The target here is an AlpA family phage regulatory protein from bacteria, possibly just one domain of the full sequence. Proteins of this family are small DNA-binding regulators of transcription. The target's sequence is: MSELRLYRLADIIGDKKQGIKPIIPVGRSSWYRGVQDGRYPKPVMLTKATPAWRSDEIDALIEKVSQESAAQR

The binder is a nanobody, a single antibody domain that reaches its target mainly through three loops, CDR1, CDR2 and CDR3. Numbering runs sequentially along each chain, so it doesn't follow any antibody scheme. The starting sequence is: EVQLAESGGGLVEPGGSLRLSCAASGRISNLFVMGWGRQAPGKQRELVATIFTNGYLRYVDSVKGRFTISRDNAKNTVYLQMNSLKPEDTAVYYCNALRFLEDGDLDSSWGQGTQVTVSS

The site on the target has two parts. One is a helix carrying L61, I62, V65, S66, S69 and A70, with the acids D59 and E63 alongside. The other is a set of loops: a greasy stretch, I23, I24, P25 and V26, with K21 just before it, and a second loop holding R39 and Y40. So the surface is an oily patch with charge and hydroxyl groups around it. Every structure and every verdict below is computed; nothing has been tested at the bench.

Each design is compared with the working design, meaning the best one so far. We begin with a pair of swaps in CDR2, F52L/R58W. For this pair, the model expects binding to fall, so the starting sequence remains the working design. Neither version gives a binding pose the model trusts, so there are no contacts to explain the drop. All we can say is that the pair trades an aromatic ring for a smaller chain at 52 and a positive charge for a large ring at 58, and the two effects can't be separated.

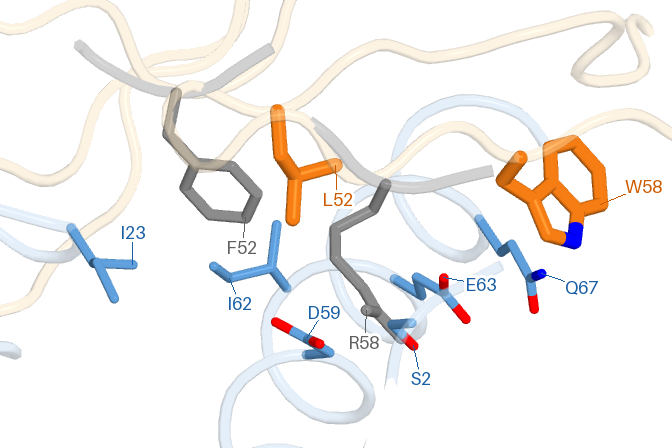
F52L/R58W in the binder, old side chains gray and new ones orange, with the target's I23, D59, I62 and E63 among the residues in blue. In every panel, a dashed line is a polar contact in that particular model; the text goes by what most predictions agree on, which may be fewer bonds.

The next design turns to CDR3 with S108Y. Per the run, this swap appears to compromise binding, and it is set aside. Again there is no reliable pose on either side of the change, so the contacts are silent. A fair guess is that the large tyrosine ring is harder to accommodate here than the small serine.

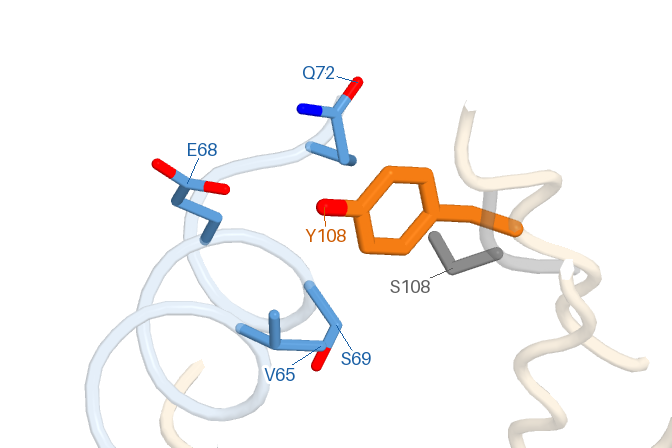
S108Y, with the old binder laid onto the new pose, near the target's V65, E68, S69 and Q72.

The same position takes a different residue in S108A. Introduce it and what you get is a predicted improvement in binding, so A108 joins the working design. The model now has a pose it trusts: A108 sits against the target's V65, and its backbone hydrogen-bonds to S69. Since the backbone makes that bond, the side chain's likely contribution is being small and nonpolar beside a valine.

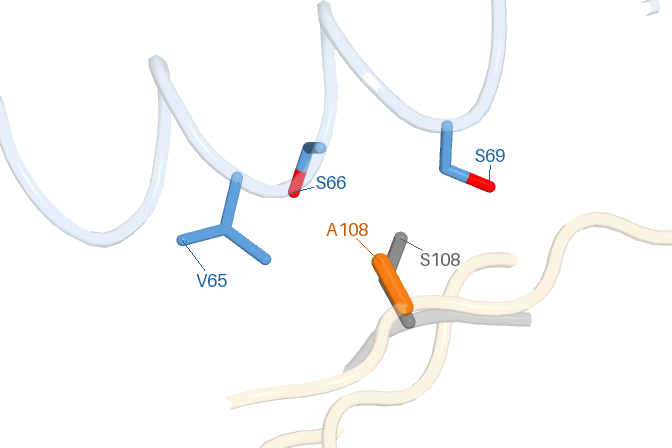
S108A, shown with the target's V65, S66 and S69.

In CDR1, the design to consider is F32G. When compared with the working design, it produces much looser predicted binding, and the phenylalanine stays. F32 rests against the target's I24, P25 and I62, bridging the greasy loop and the helix. With glycine the trusted pose disappears. Glycine has no side chain to cover that oily surface, which probably accounts for the loss.

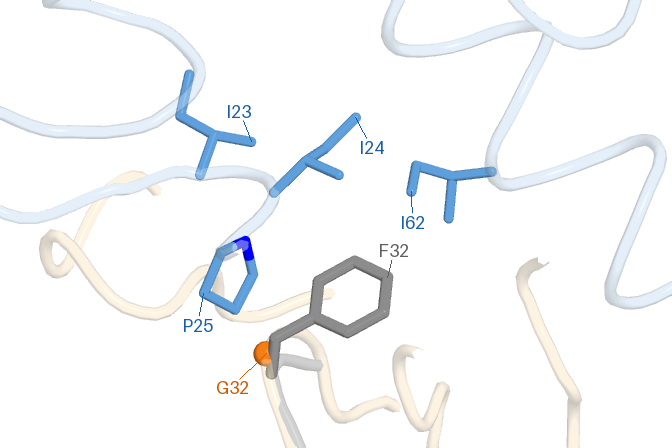
F32G, shown with the target's I23, I24, P25 and I62.

Back in CDR3, the swap is L98Q. Predicted binding after it is far weaker, and L98 is retained. The leucine lies on the target's I62 and V65, both on the helix; with glutamine no dependable pose remains. The two side chains are similar in size, so polarity is the likelier culprit: an amide gains little from facing isoleucine and valine.

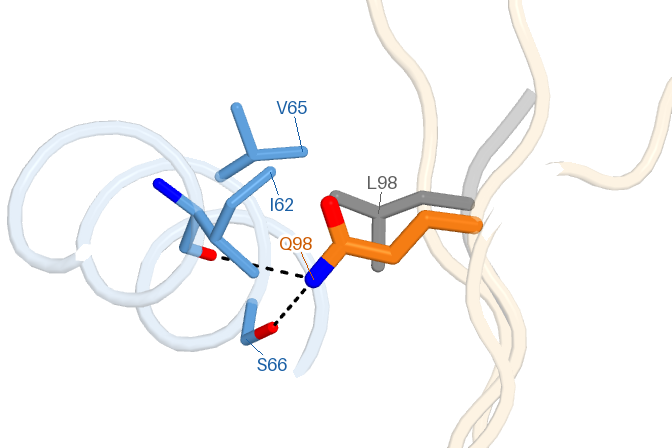
L98Q, shown with the target's I62, V65 and S66.

CDR2 offers N54E. After this swap, the binder is predicted to show a loss in affinity relative to the working design, which carries on unchanged. N54 touches the target's K21 and P22, while E54 touches K21 and I23. An acid beside a lysine sounds promising, but the model shows no salt bridge. Meanwhile, F100 lets go of the target's V26, and the backbone of D103 loses its hydrogen bond to R39. Those losses elsewhere may outweigh whatever the new charge offers.

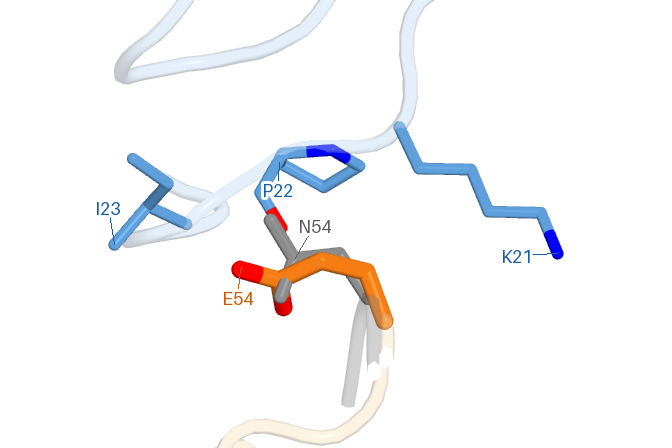
N54E, shown with the target's K21, P22 and I23.

Now consider F32Y, in CDR1. For this swap, the model expects binding to fall a long way, so phenylalanine keeps its place. The starting contacts are the ones we have met, the target's I24, P25 and I62, and the tyrosine version has no trusted pose. Tyrosine keeps the ring and adds a hydroxyl, so the likely cost is putting a polar group into an oily setting.

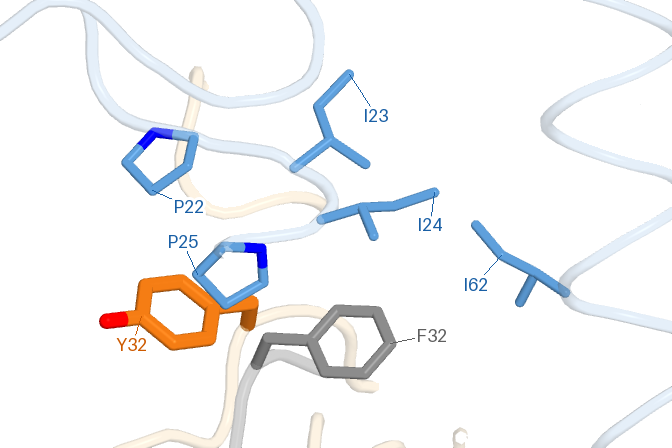
F32Y, shown with the target's P22, I23, I24, P25 and I62.

The same residue is changed in F32P. Per the run, this swap appears to compromise binding severely, and it is not kept. Contact with the target's I24, P25 and I62 gives way to no reliable pose. Proline is nonpolar, so greasiness alone seems not to be enough; the smaller chain, without an aromatic ring, probably covers too little of the patch.

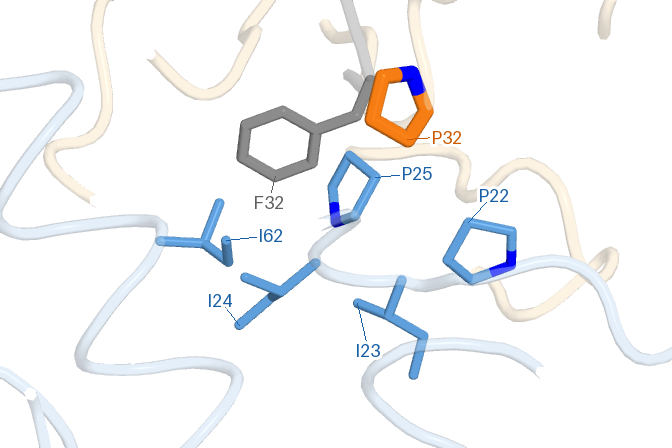
F32P, shown with the target's P22, I23, I24, P25 and I62.

In CDR2, the design is Y56R. Introduce it and what you get is no real shift in predicted binding, so the working design keeps its tyrosine. Y56 lies against the target's I23. R56 instead hydrogen-bonds to Y7 and forms a salt bridge with D59, while the binder's V33 picks up contact with I62. The new polar bonds plausibly just pay for the lost greasy contact.

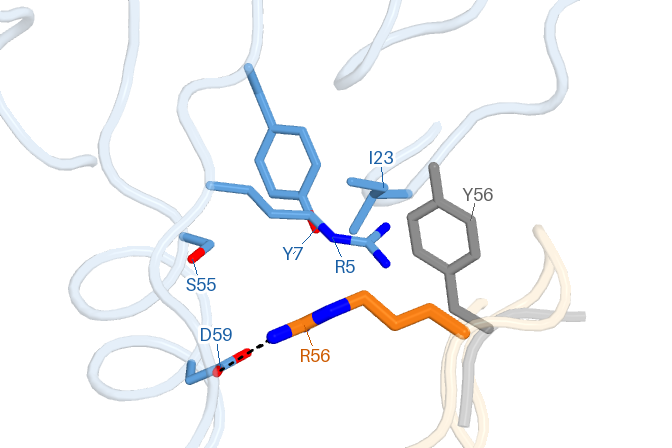
Y56R, shown with the target's R5, Y7, I23, S55 and D59.

Further along CDR3 comes L106F. When compared with the working design, it produces far looser predicted binding, and L106 stays. The leucine nestles among the target's Y40, L61 and V65, joining the second loop to the helix. Phenylalanine is nonpolar too, yet the trusted pose is gone, which suggests that its bulk is the problem.

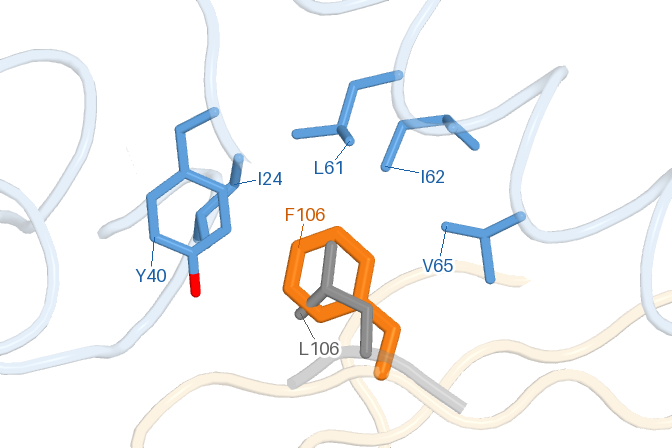
L106F, shown with the target's I24, Y40, L61, I62 and V65.

A similar question arises at another CDR3 leucine with L98F. Predicted binding after this swap is much weaker, and the leucine is kept. L98 covers the target's I62 and V65; F98 leaves the model without a pose it trusts. Because the new side chain is as oily as the old one, size again looks like the likeliest reason.

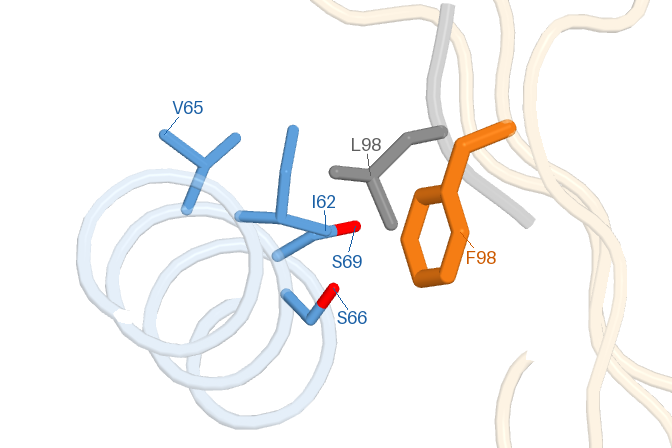
L98F, shown with the target's I62, V65, S66 and S69.

Next is G104D, also in CDR3. After this swap, the binder is predicted to show a loss in affinity relative to the working design, so G104 remains. The glycine's backbone hydrogen-bonds to the target's Y40. With aspartate there is no reliable pose, and that bond goes with it. Adding a side chain where there was none may crowd a spot at which the backbone itself does the work.

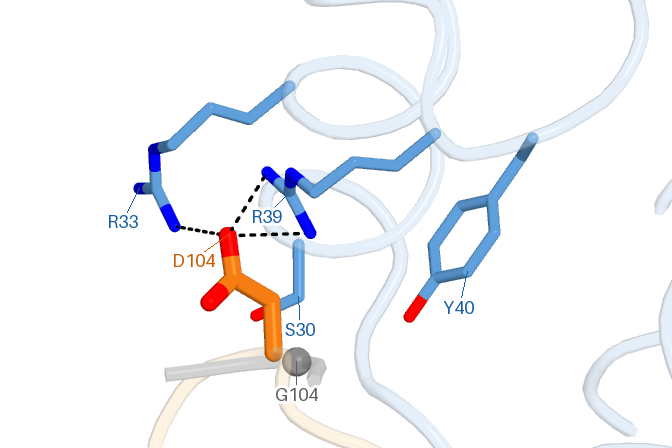
G104D, shown with the target's S30, R33, R39 and Y40.

Now L98V. For this swap, the model expects binding to rise, and V98 enters the working design. Oddly, the new residue's own contacts are light: it only grazes the target's I62, V65 and S66, where leucine sat firmly on I62 and V65. Its neighbors gain, though, with V33 now against I62 and A108 against S66. A slightly smaller greasy side chain may let the surrounding loops settle closer.

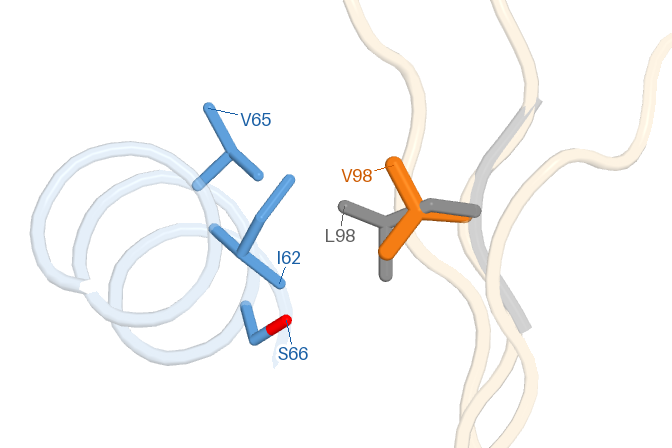
L98V, shown with the target's I62, V65 and S66.

In CDR2, try F52Y. Per the run, this swap appears to be neutral for binding, and the working design keeps F52. Both rings lie against the target's I23 and I62, and Y52 adds a hydrogen bond to D59. On the other side of the ledger, the binder's N54 loses its contact with P22. The extra bond and the lost contact may roughly cancel.

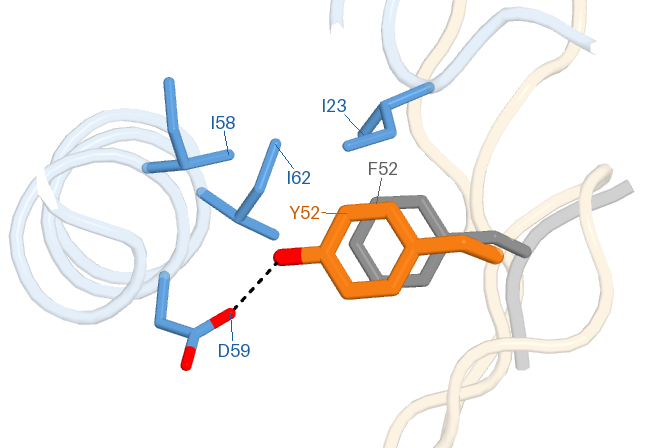
F52Y, shown with the target's I23, I58, D59 and I62.

A double swap follows, F52L in CDR2 with N96L in CDR3. Introduce the pair and what you get is a steep predicted decline in binding, so neither is carried forward. L52 keeps the target's I23 but loses I62, and at 96 a hydrogen bond to S66 becomes plain packing against it. F32 gains I23 and Y56 gains R5, but N54 loses K21 and P22, and A108 loses S66. Less cover over the oily patch is a likely factor, though this design can't say which swap is to blame.

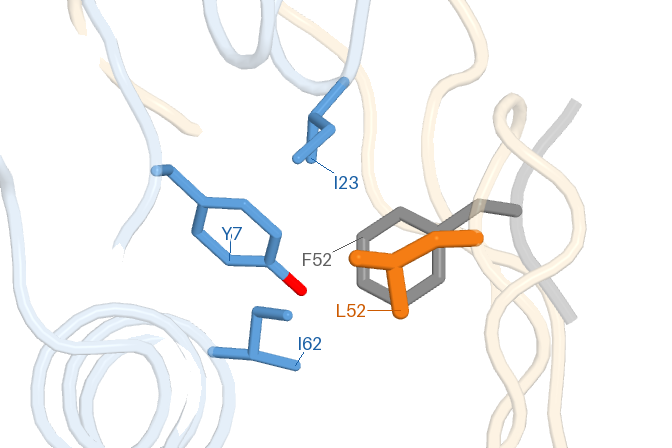
F52L, from the F52L/N96L design, shown with the target's Y7, I23 and I62.

CDR1 returns with V33I. When compared with the working design, it produces far looser predicted binding, and the valine stays. Both residues touch the target's I62, so the direct contact survives. The damage is around it: F52 loses I62, N54 loses P22, and L106 loses Y40. Isoleucine is only a little larger than valine, but that may be enough to push neighboring loops out of place.

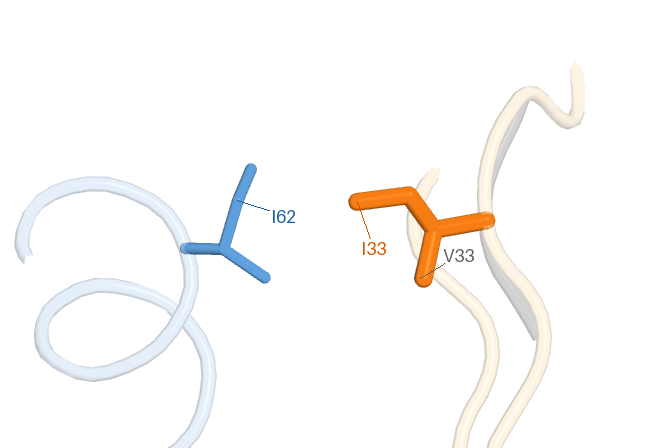
V33I, shown with the target's I62.

The CDR3 design F100V comes next. Predicted binding after this swap is stronger, and V100 becomes part of the working design. Phenylalanine and valine touch the same target residues, P25 and V26, and the binder's N54 even gives up P22. The contacts therefore don't explain the gain. They do suggest that a small greasy side chain is sufficient here.

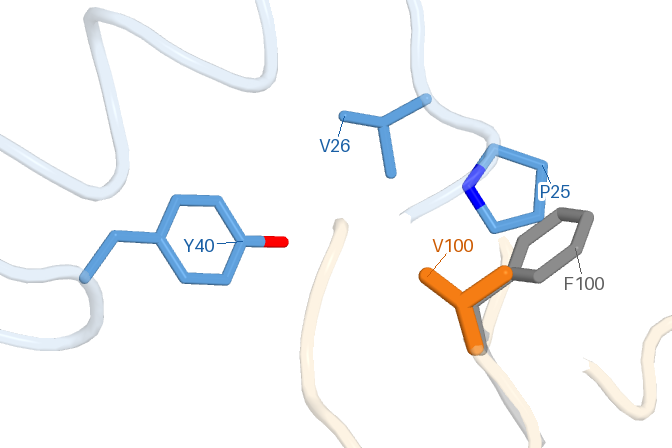
F100V, shown with the target's P25, V26 and Y40.

At the end of CDR3 we have S109Y. After this swap, the binder is predicted to show parity in affinity with the working design, which keeps its serine. Either residue makes only glancing contact with the target's S69, while L47, in the binder's framework, loses I62. With so little contact before or after, the position is probably too marginal for the larger ring to matter much.

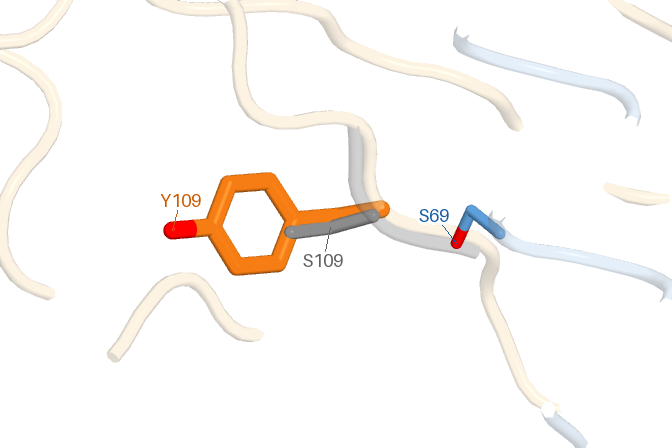
S109Y, shown with the target's S69.

Another pair joins CDR2 and CDR3: T53D/N96L. For this design, the model expects binding to rise, and both swaps enter the working design. Residue 53 has no lasting contact with the target as threonine or as aspartate. At 96, the asparagine's hydrogen bond to the target's S66 is replaced by leucine packing against the same residue. L47 loses I62 and A108 loses S66, so the contacts don't account for the gain, and the credit can't be divided between the two.

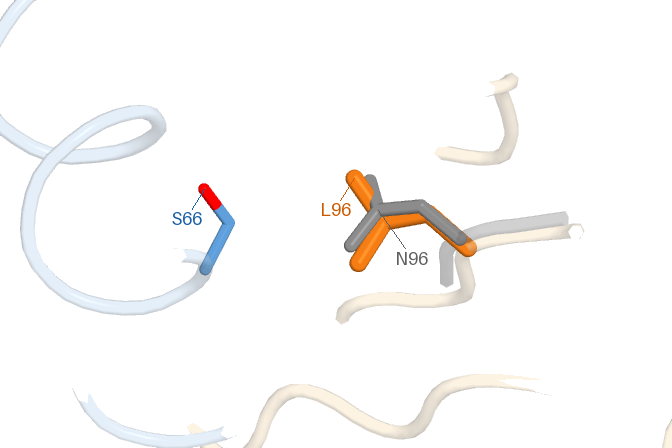
N96L, from the T53D/N96L design, shown with the target's S66.

That leaves the working design as the best of the set, predicted to bind far better than the start and now with a pose the model trusts. It carries T53D, N96L, L98V, F100V and S108A, and its sequence is: EVQLAESGGGLVEPGGSLRLSCAASGRISNLFVMGWGRQAPGKQRELVATIFDNGYLRYVDSVKGRFTISRDNAKNTVYLQMNSLKPEDTAVYYCLAVRVLEDGDLDASWGQGTQVTVSS

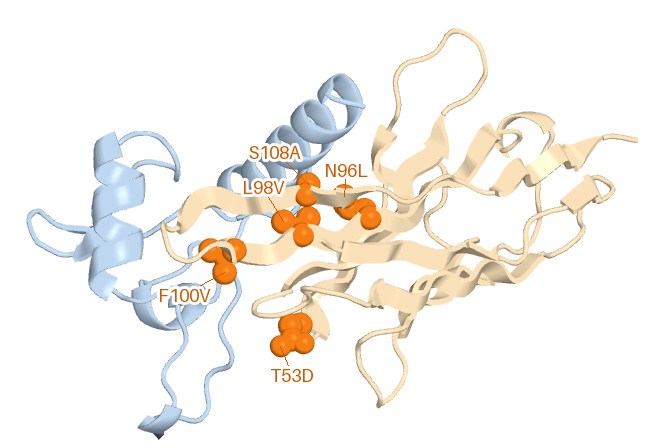
The whole final complex, target pale blue and binder pale orange, with the side chains that differ from the start as orange spheres.

What does this target want from a binder? The predictions favor greasy side chains of carefully matched size over the oily patch. F32 is the clearest case: it covers the target's I24, P25 and I62, and glycine, proline and even tyrosine all cost dearly. At 52 an aromatic ring suits I23 and I62, and tyrosine does as well as phenylalanine. Leucine there appears only in losing pairs, so the case against it is suggestive, not settled.

Around the helix, fit seems to matter as much as oiliness. Position 98 favors valine over leucine, with phenylalanine and glutamine both poor. Position 106 favors leucine over phenylalanine, set among Y40, L61 and V65. Position 33 favors valine over isoleucine, position 100 favors valine over phenylalanine, and position 108 favors alanine over serine. Leucine at 96 is harder to judge: it sits in one losing pair and one winning pair, so its own effect is unknown.

At the edges, polar groups find partners. In the final model R58 forms a salt bridge with the target's D59, D105 does the same with R39, and the side chain of W110 hydrogen-bonds to the backbone of S66. These look worth keeping, although none has been tested by a swap of its own. R45 has a weak point, since its positive charge lies near the target's R73. Position 56 accepts tyrosine or arginine, position 109 seems indifferent, and position 54 favors asparagine over glutamate despite the nearby K21. G104 is best left as glycine, with its backbone free to bond Y40.

So the predictions advise against polar groups facing the oily patch, extra bulk in CDR3 where it meets the helix, and side chains at 32 too small to cover the surface. They also carry a broader lesson: a swap can keep its own contacts and still upset its neighbors', so judge the whole interface, not just the residue you changed.